A histidine in a loop just beyond a helix is the most distinctive residue of this site on the DUF3892 domain-containing protein from Nannocystis. The binder facing it is an antibody Fv. Every effect described here is a judgement of a computed structure, and none has been tested in the laboratory.

Target sequence: MIEKLPPGTFDRMSLYYITHATTESGAVTKLKASQDVRTALGQVMTKADMIRLLEHGHHGAETWHAGKSAPVRVIDGRYLRSDANDTRADNLGDLPPV

Starting Fv: VH: EVQLQQSGPELVQPGASVKISCKTSGYTFTDRAIHWVKQSHGKSLEWIGGISPYFDLISYKQSFKDKATLTVDKSSSTAYMELNSLTSEDSAVYYCATGRLHYWGQGTLVTVSA VL: DILLTQSPAILSVSPGERVSFSCRASQSVRSYLHWFQQRINGSPRLLIEYASSLASGIPSRFSGSGSGTDFTLTINSVESEDIADYYCQQWFGNAYTFGSGTKLEIK

In silico complex, binder last:
Amino acid sequence: MIEKLPPGTFDRMSLYYITHATTESGAVTKLKASQDVRTALGQVMTKADMIRLLEHGHHGAETWHAGKSAPVRVIDGRYLRSDANDTRADNLGDLPPV
Amino acid sequence: EVQLQQSGPELVQPGASVKISCKTSGYTFTDRAIHWVKQSHGKSLEWIGGISPYFDLISYKQSFKDKATLTVDKSSSTAYMELNSLTSEDSAVYYCATGRLHYWGQGTLVTVSA
Amino acid sequence: DILLTQSPAILSVSPGERVSFSCRASQSVRSYLHWFQQRINGSPRLLIEYASSLASGIPSRFSGSGSGTDFTLTINSVESEDIADYYCQQWFGNAYTFGSGTKLEIK
Repeated sequence: MIEKLPPGTFDRMSLYYITHATTESGAVTKLKASQDVRTALGQVMTKADMIRLLEHGHHGAETWHAGKSAPVRVIDGRYLRSDANDTRADNLGDLPPV
Repeated sequence: EVQLQQSGPELVQPGASVKISCKTSGYTFTDRAIHWVKQSHGKSLEWIGGISPYFDLISYKQSFKDKATLTVDKSSSTAYMELNSLTSEDSAVYYCATGRLHYWGQGTLVTVSA
Repeated sequence: DILLTQSPAILSVSPGERVSFSCRASQSVRSYLHWFQQRINGSPRLLIEYASSLASGIPSRFSGSGSGTDFTLTINSVESEDIADYYCQQWFGNAYTFGSGTKLEIK
């Protein structure tokens, strides 16, 4: 059961840091995201949940690993990528599993 | 094949209201927000506000809070913007666009007669 | 609001030339800077998202670079169909804002 995420507001961007991702057969199935990378607190969500947040234009996401971040974008309404590549597949880099 | 089809041009008197429609197709309506953008003749683009049918969220740029009202009709996959108390400063082309501004309507010209 | 300043207001170049458009933000928008093309009587069209990512269907002659406050859109070999106004846009701050635009003319 996927919980509905709390919405941000359109007059202030909500930025999420994706710190963990589980990949099965090359596709992201779930991920963990937090607004504060210094705590262990985060929200586990599906790829579909993250895409929905990003498709509303008021939420942003970045990968976070070892002090480095990269913006995450949606490809073809279905895939998440942290690189400038338009390949129709997920790629969030080498994030640890959820 | 995401498409946003806006209602036709409006010629209105000062003090009146106008309601512009933005009918969407080619995607599940609740999956994306709809944002509205103003472009006055010969000027840049200005964000008015956005509405999220999934999150039930409406936000306005502060300068448009008393001018614009955003609504949706989920059953017809249509977003609306109503502009009230029109003045000549409201004469512009108004666009609707999806949440990341990937897809845009064709624009609706509103002319407020001076 | 974050002010986006575009320069110059008009670029006039010959076909085949390389051209660059500048956008400066009044405060950091990190990589949340996007570029749009608007042809005469047309709607805005997304070219570049997240400073450097080419949008679907956009020719590879377009590219973007920069982060923080200074951003550049480049067309590496201008074609006549590129006659348009070009806008930068951000959504890192409290609201979307757009730059004032740069008009590209082809000699």

Numbering runs sequentially along each chain rather than by an antibody scheme. Heavy- and light-chain residues carry the prefixes H: and L:, and target residues have none. Initially, CDR-H1 and CDR-H2 surround the histidine, His56, while the light chain reaches Met13, Glu62 and Arg73.

The first variant pairs H:I51L with H:I58G in CDR-H2 and is predicted to be harmful. Both isoleucines only graze Phe10. The variant cannot be placed reliably on the target, so contacts offer no explanation.

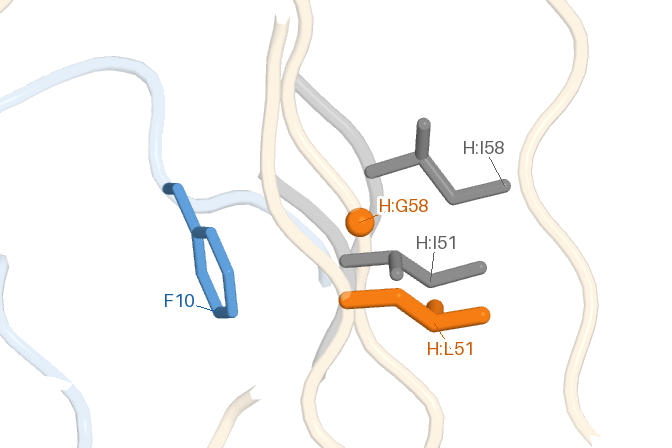
H:I51L and H:I58G near Phe10, with old side chains in gray, new ones in orange and target residues in blue. Each close-up shows one of several predicted models, with close polar atoms joined by dashes; the text goes by what most predictions agree on, which may be fewer bonds.

Combining H:S52H in CDR-H2 with H:R100N in CDR-H3 is predicted to be harmful. The serine hydrogen-bonds to His56, and the arginine forms a salt bridge with Glu55. Asparagine cannot supply that charge, but the pose is uncertain and neither swap can be singled out.

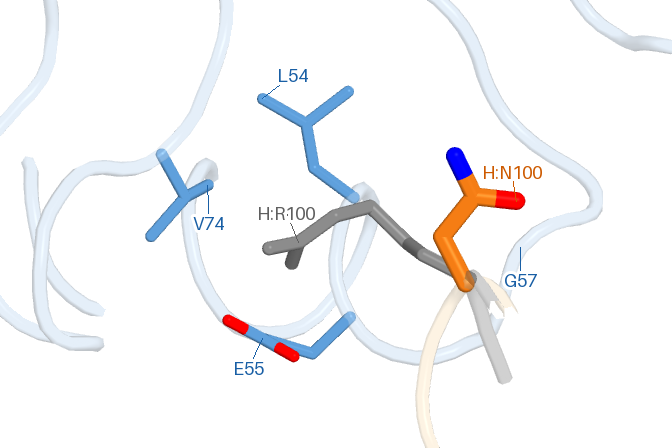
H:R100N, overlaid on the earlier pose, with Leu54, Glu55 and Gly57.

For H:R32N in CDR-H1 with H:F55L in CDR-H2, the prediction is harmful. These swaps remove another charged partner of Glu55 and a ring lying against Pro7, Leu53 and His56. No dependable pose shows what takes their place.

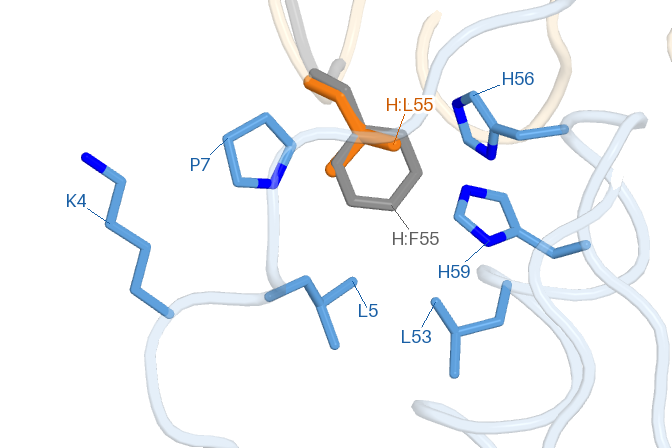
H:F55L with Pro7, Leu53 and His56.

H:S52I together with L:R30K in CDR-L1 is predicted to be harmful. Isoleucine lacks the hydroxyl that bonds to His56, while lysine keeps the charge but not the shape of the arginine that engages Tyr17 and Glu62. The binding mode is again unresolved, leaving the cause open.

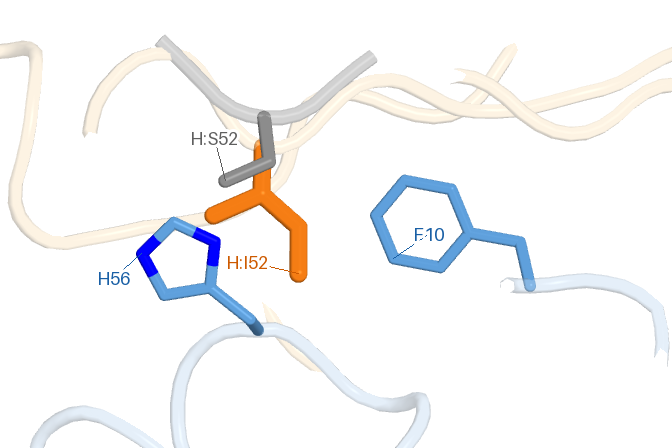
H:S52I, overlaid on the earlier pose, with Phe10 and His56.

L:S53W, in CDR-L2, is predicted to be very helpful. The serine contacts and hydrogen-bonds to Arg73, whereas the tryptophan covers Pro71, Arg73, Ser82, Asp83 and Ala84. A broad ring suits proline and the flat end of arginine, and the extra buried surface probably drives the gain. Elsewhere, H:Ala33 makes a backbone hydrogen bond with Glu55, whose salt bridges to H:Arg32 and H:Arg100 disappear. This variant becomes the running best.

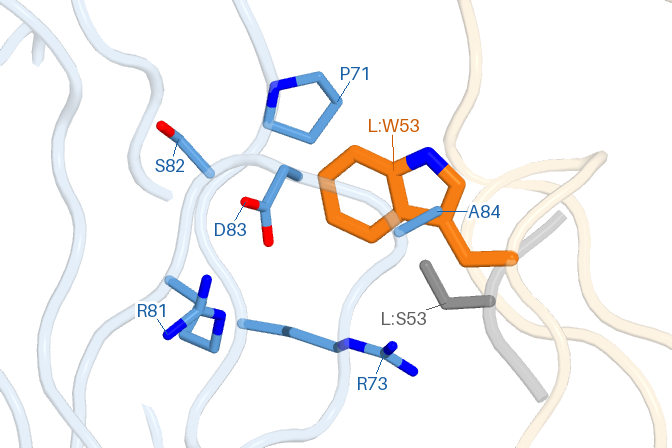
L:S53W with Pro71, Arg73, Ser82, Asp83 and Ala84.

Two CDR-H2 swaps, H:G50W and H:Y54W, are jointly predicted to be helpful. Where glycine hardly reaches Phe10, H:Trp50 rests against Phe10 and Gly57, although other heavy-chain residues let go of Phe10. H:Trp54 keeps the tyrosine's contact with Arg52 but not those with Lys4 and His56. Filling the space beside the glycine may help, but the credit cannot be divided. Both swaps are carried forward.

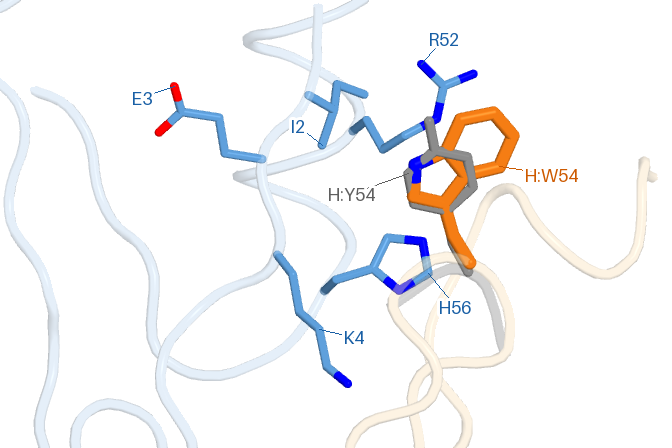
H:Y54W with Lys4, Arg52 and His56.

The pairing of H:F55L with L:Y32D in CDR-L1 is predicted to be very harmful. Leucine gives up the phenylalanine's hold on Arg52 and His56 and only brushes His59. Aspartate makes no lasting contact, where tyrosine lay against Met13 and hydrogen-bonded to Glu62. Lost ring surface, or a negative charge near Glu62, could be responsible.

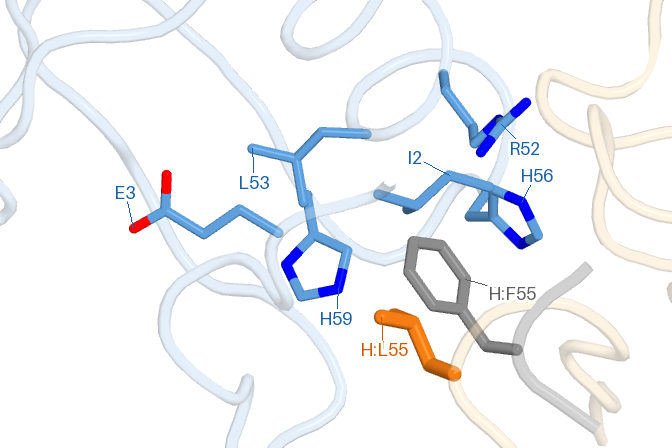
H:F55L with Arg52, His56 and His59.

Within CDR-L1, L:S31A plus L:Y32F is predicted to be harmful. Either residue at L:31 merely skims Pro71. The phenylalanine touches Met13, Leu15 and Glu62 but cannot hydrogen-bond to the glutamate, which makes the missing hydroxyl the likelier cause.

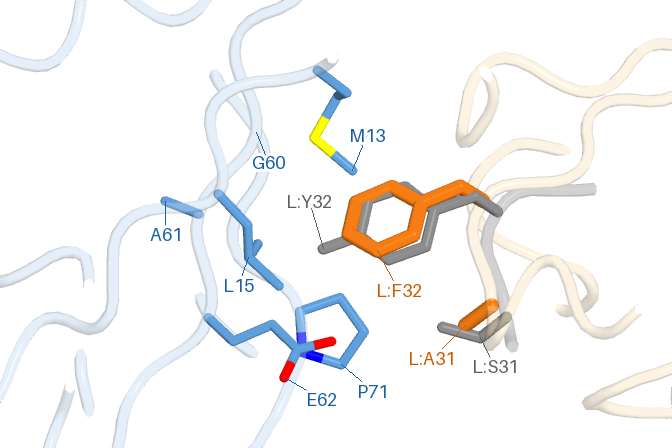
L:S31A and L:Y32F with Met13, Leu15, Glu62 and Pro71.

A variant with H:L57T in CDR-H2 and L:Y50F in CDR-L2 is predicted to be helpful. Threonine trades the leucine's contact with Leu5 for a faint one with Pro7, and phenylalanine meets Pro71 and Arg73 just as tyrosine does. These local changes explain little. Farther away, H:Trp54 reaches His56, and the backbones of L:Trp91 and L:Gly93 hydrogen-bond to His58, suggesting a better overall seating. The pair joins the running best.

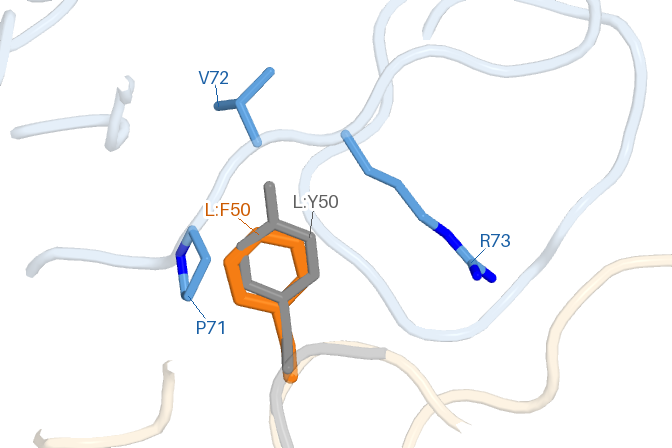
L:Y50F with Pro71, Val72 and Arg73.

In CDR-L3, L:A95G is predicted to be harmless. The alanine sits at the fringe of Asp11 and His58, and glycine forms a backbone hydrogen bond with Phe10. H:Ala33 meanwhile loses its bond to His56, perhaps cancelling the gain, and the swap is not kept.

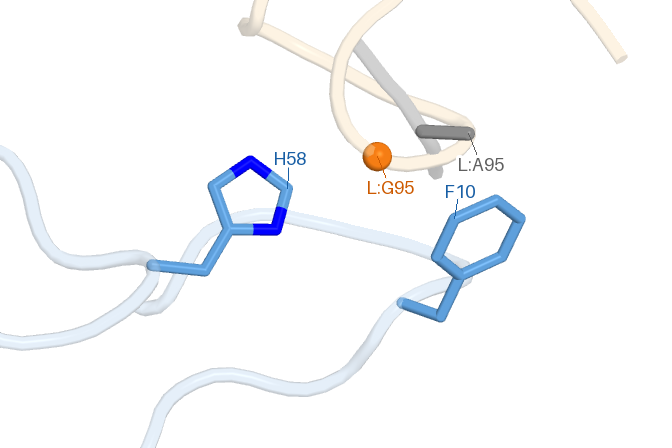
L:A95G with Phe10 and His58.

H:A33G, in CDR-H1, is predicted to be harmful. Glycine retains the backbone hydrogen bond to His56 but loses both the alanine's snug contact with that residue and its backbone bond with Glu55. Salt bridges return from H:Asp31 to Arg52 and from H:Arg32 to Glu55 without making up the deficit. The methyl group probably fills space and steadies the loop.

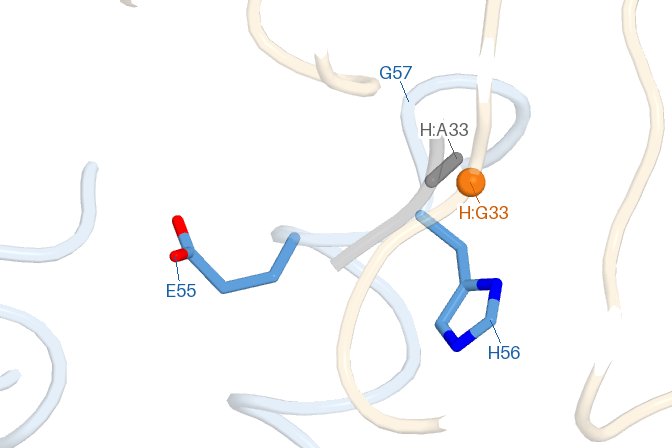
H:A33G with Glu55, His56 and Gly57.

Restoring two starting residues through H:W54Y and L:W53S is predicted to be very harmful. Tyrosine holds Arg52 but releases His56, and serine keeps only Arg73 and Ala84 from the patch under the tryptophan. The backbone bond from L:Leu54 to Arg73 also goes. The earlier single swap at L:53 suggests that this position accounts for much of the loss.

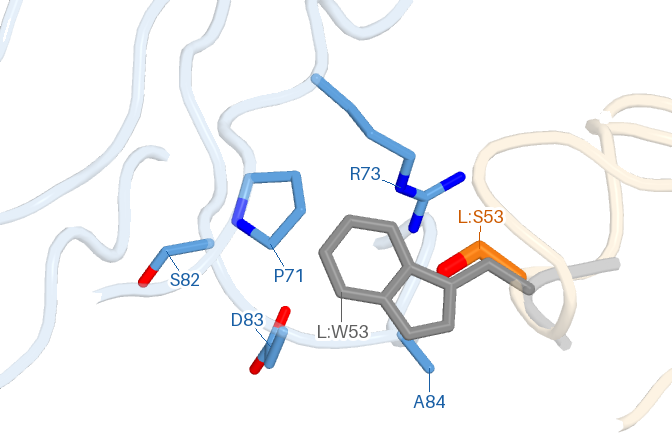
L:W53S with Pro71, Arg73, Ser82, Asp83 and Ala84.

On its own, H:S52T is predicted to be very harmful. Threonine still touches His56 and still has a hydroxyl, yet the serine's hydrogen bond is gone, as are the backbone bonds from H:Arg32 and H:Ala33 to His56. An added methyl group appears enough to unseat the histidine.

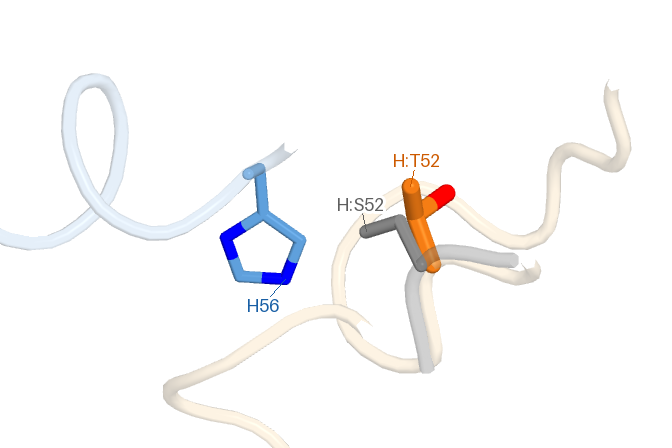
H:S52T with His56.

At the same position, H:S52F is predicted to be very harmful. The ring leans against Arg52 and His56 but cannot replace the serine's hydrogen bond, and His56 loses its backbone partners H:Thr30, H:Asp31 and H:Arg32. Crowding would fit all four replacements tried here, since each is larger than serine.

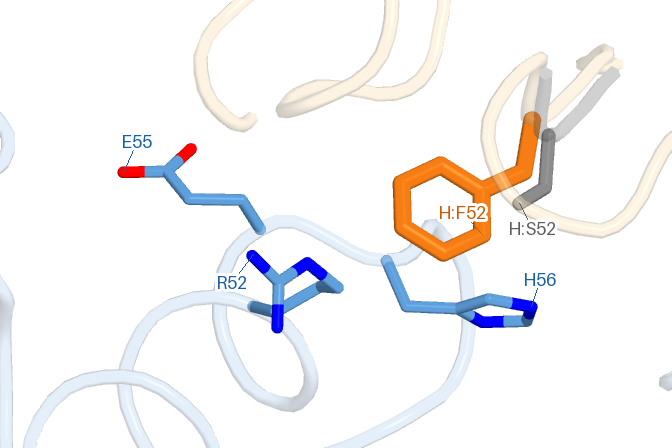
H:S52F with Arg52, Glu55 and His56.

The prediction for L:N94S, in CDR-L3, is harmless. Asparagine rests against Asp11, while serine only flanks Phe10, Asp11 and His58. New contacts from H:Trp47 and L:Ala95 to Phe10 may compensate, and the running best stands.

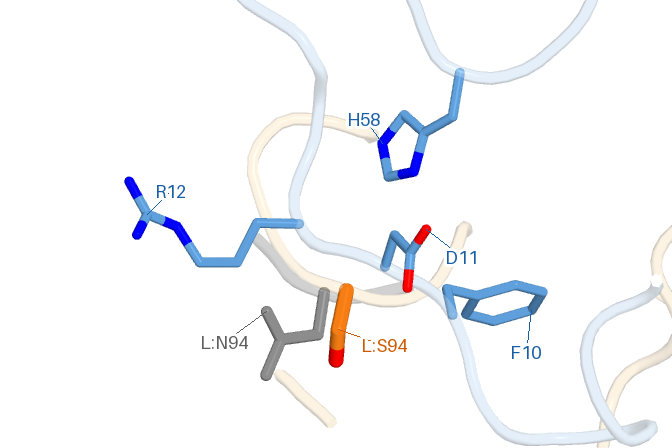
L:N94S with Phe10, Asp11 and His58.

Together, L:S31A and L:A95I are predicted to be harmless, and neither is retained. Position L:31 stays at the margin of Pro71, and isoleucine, like alanine, scarcely meets His58. This tolerance of L:S31A strengthens the inference that L:Y32F causes the earlier loss.

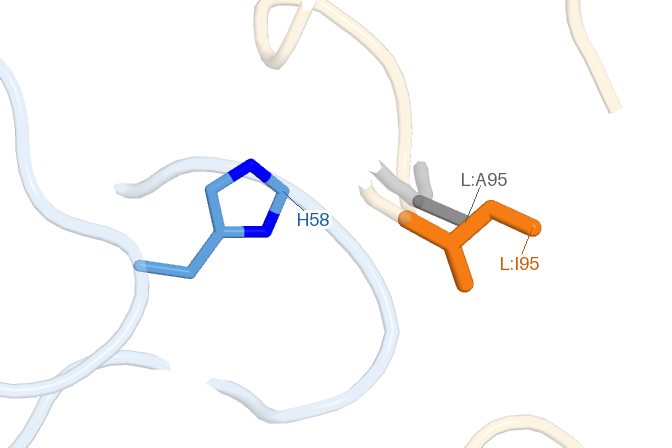
L:A95I with His58.

Replacing the CDR-H1 arginine through H:R32Y is predicted to be harmless. Both side chains lie along Glu55, and the backbone bond to His56 persists. The charge seems dispensable, as the arginine forms no salt bridge in the running best, which remains unchanged.

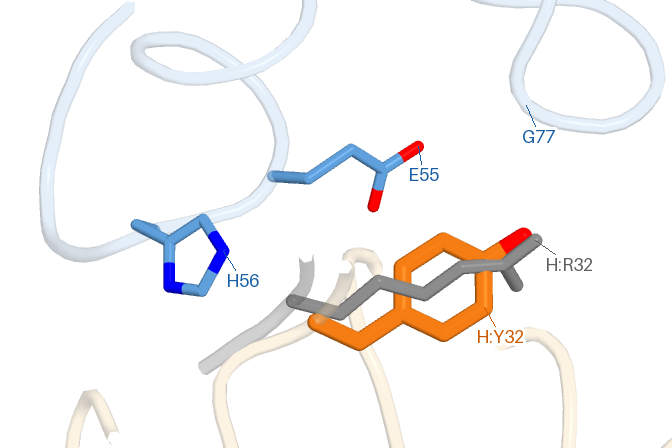
H:R32Y with Glu55 and His56.

The best design overall carries H:G50W, H:Y54W, H:L57T, L:Y50F and L:S53W. Its interface is modelled with confidence and is predicted to be far better than that of the starting Fv.

Final Fv: VH: EVQLQQSGPELVQPGASVKISCKTSGYTFTDRAIHWVKQSHGKSLEWIGWISPWFDTISYKQSFKDKATLTVDKSSSTAYMELNSLTSEDSAVYYCATGRLHYWGQGTLVTVSA VL: DILLTQSPAILSVSPGERVSFSCRASQSVRSYLHWFQQRINGSPRLLIEFASWLASGIPSRFSGSGSGTDFTLTINSVESEDIADYYCQQWFGNAYTFGSGTKLEIK

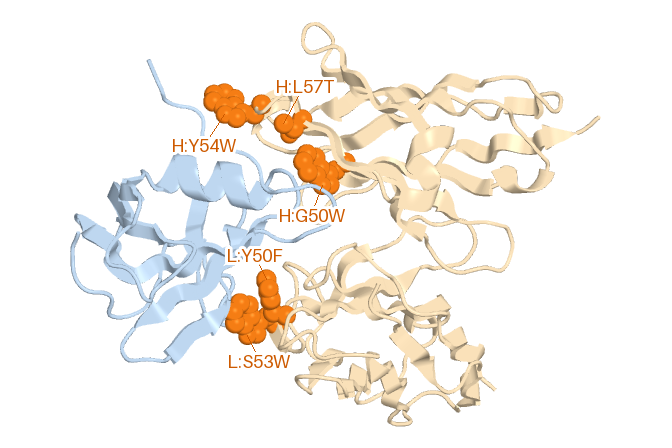
The final complex, with the target in pale blue, the binder in pale orange and side chains that differ from the start as orange spheres.

The predictions favor a binder that encloses His56 closely. The backbone from H:Thr30 to H:Ala33 supplies hydrogen bonds, with alanine preferred to glycine at H:33 and a small serine completing the fit at H:52. Aromatic residues at H:50, H:54 and H:55 line Gly57, Arg52 and His56, although their contributions are seen only in paired swaps. The clearest predicted gain comes from tryptophan at L:53, spread over Pro71, Arg73 and Ser82 to Ala84, a patch it shares with L:Phe50. Tyrosine appears best at L:32, offering a ring to Met13 and a hydroxyl to Glu62.

Positions H:32, L:31, L:94 and L:95 accept some change without predicted benefit. The predictions argue against anything larger than serine at H:52, against shrinking L:Trp53 or losing the hydroxyl at L:32, and against pursuing salt bridges at the expense of the close fit around His56.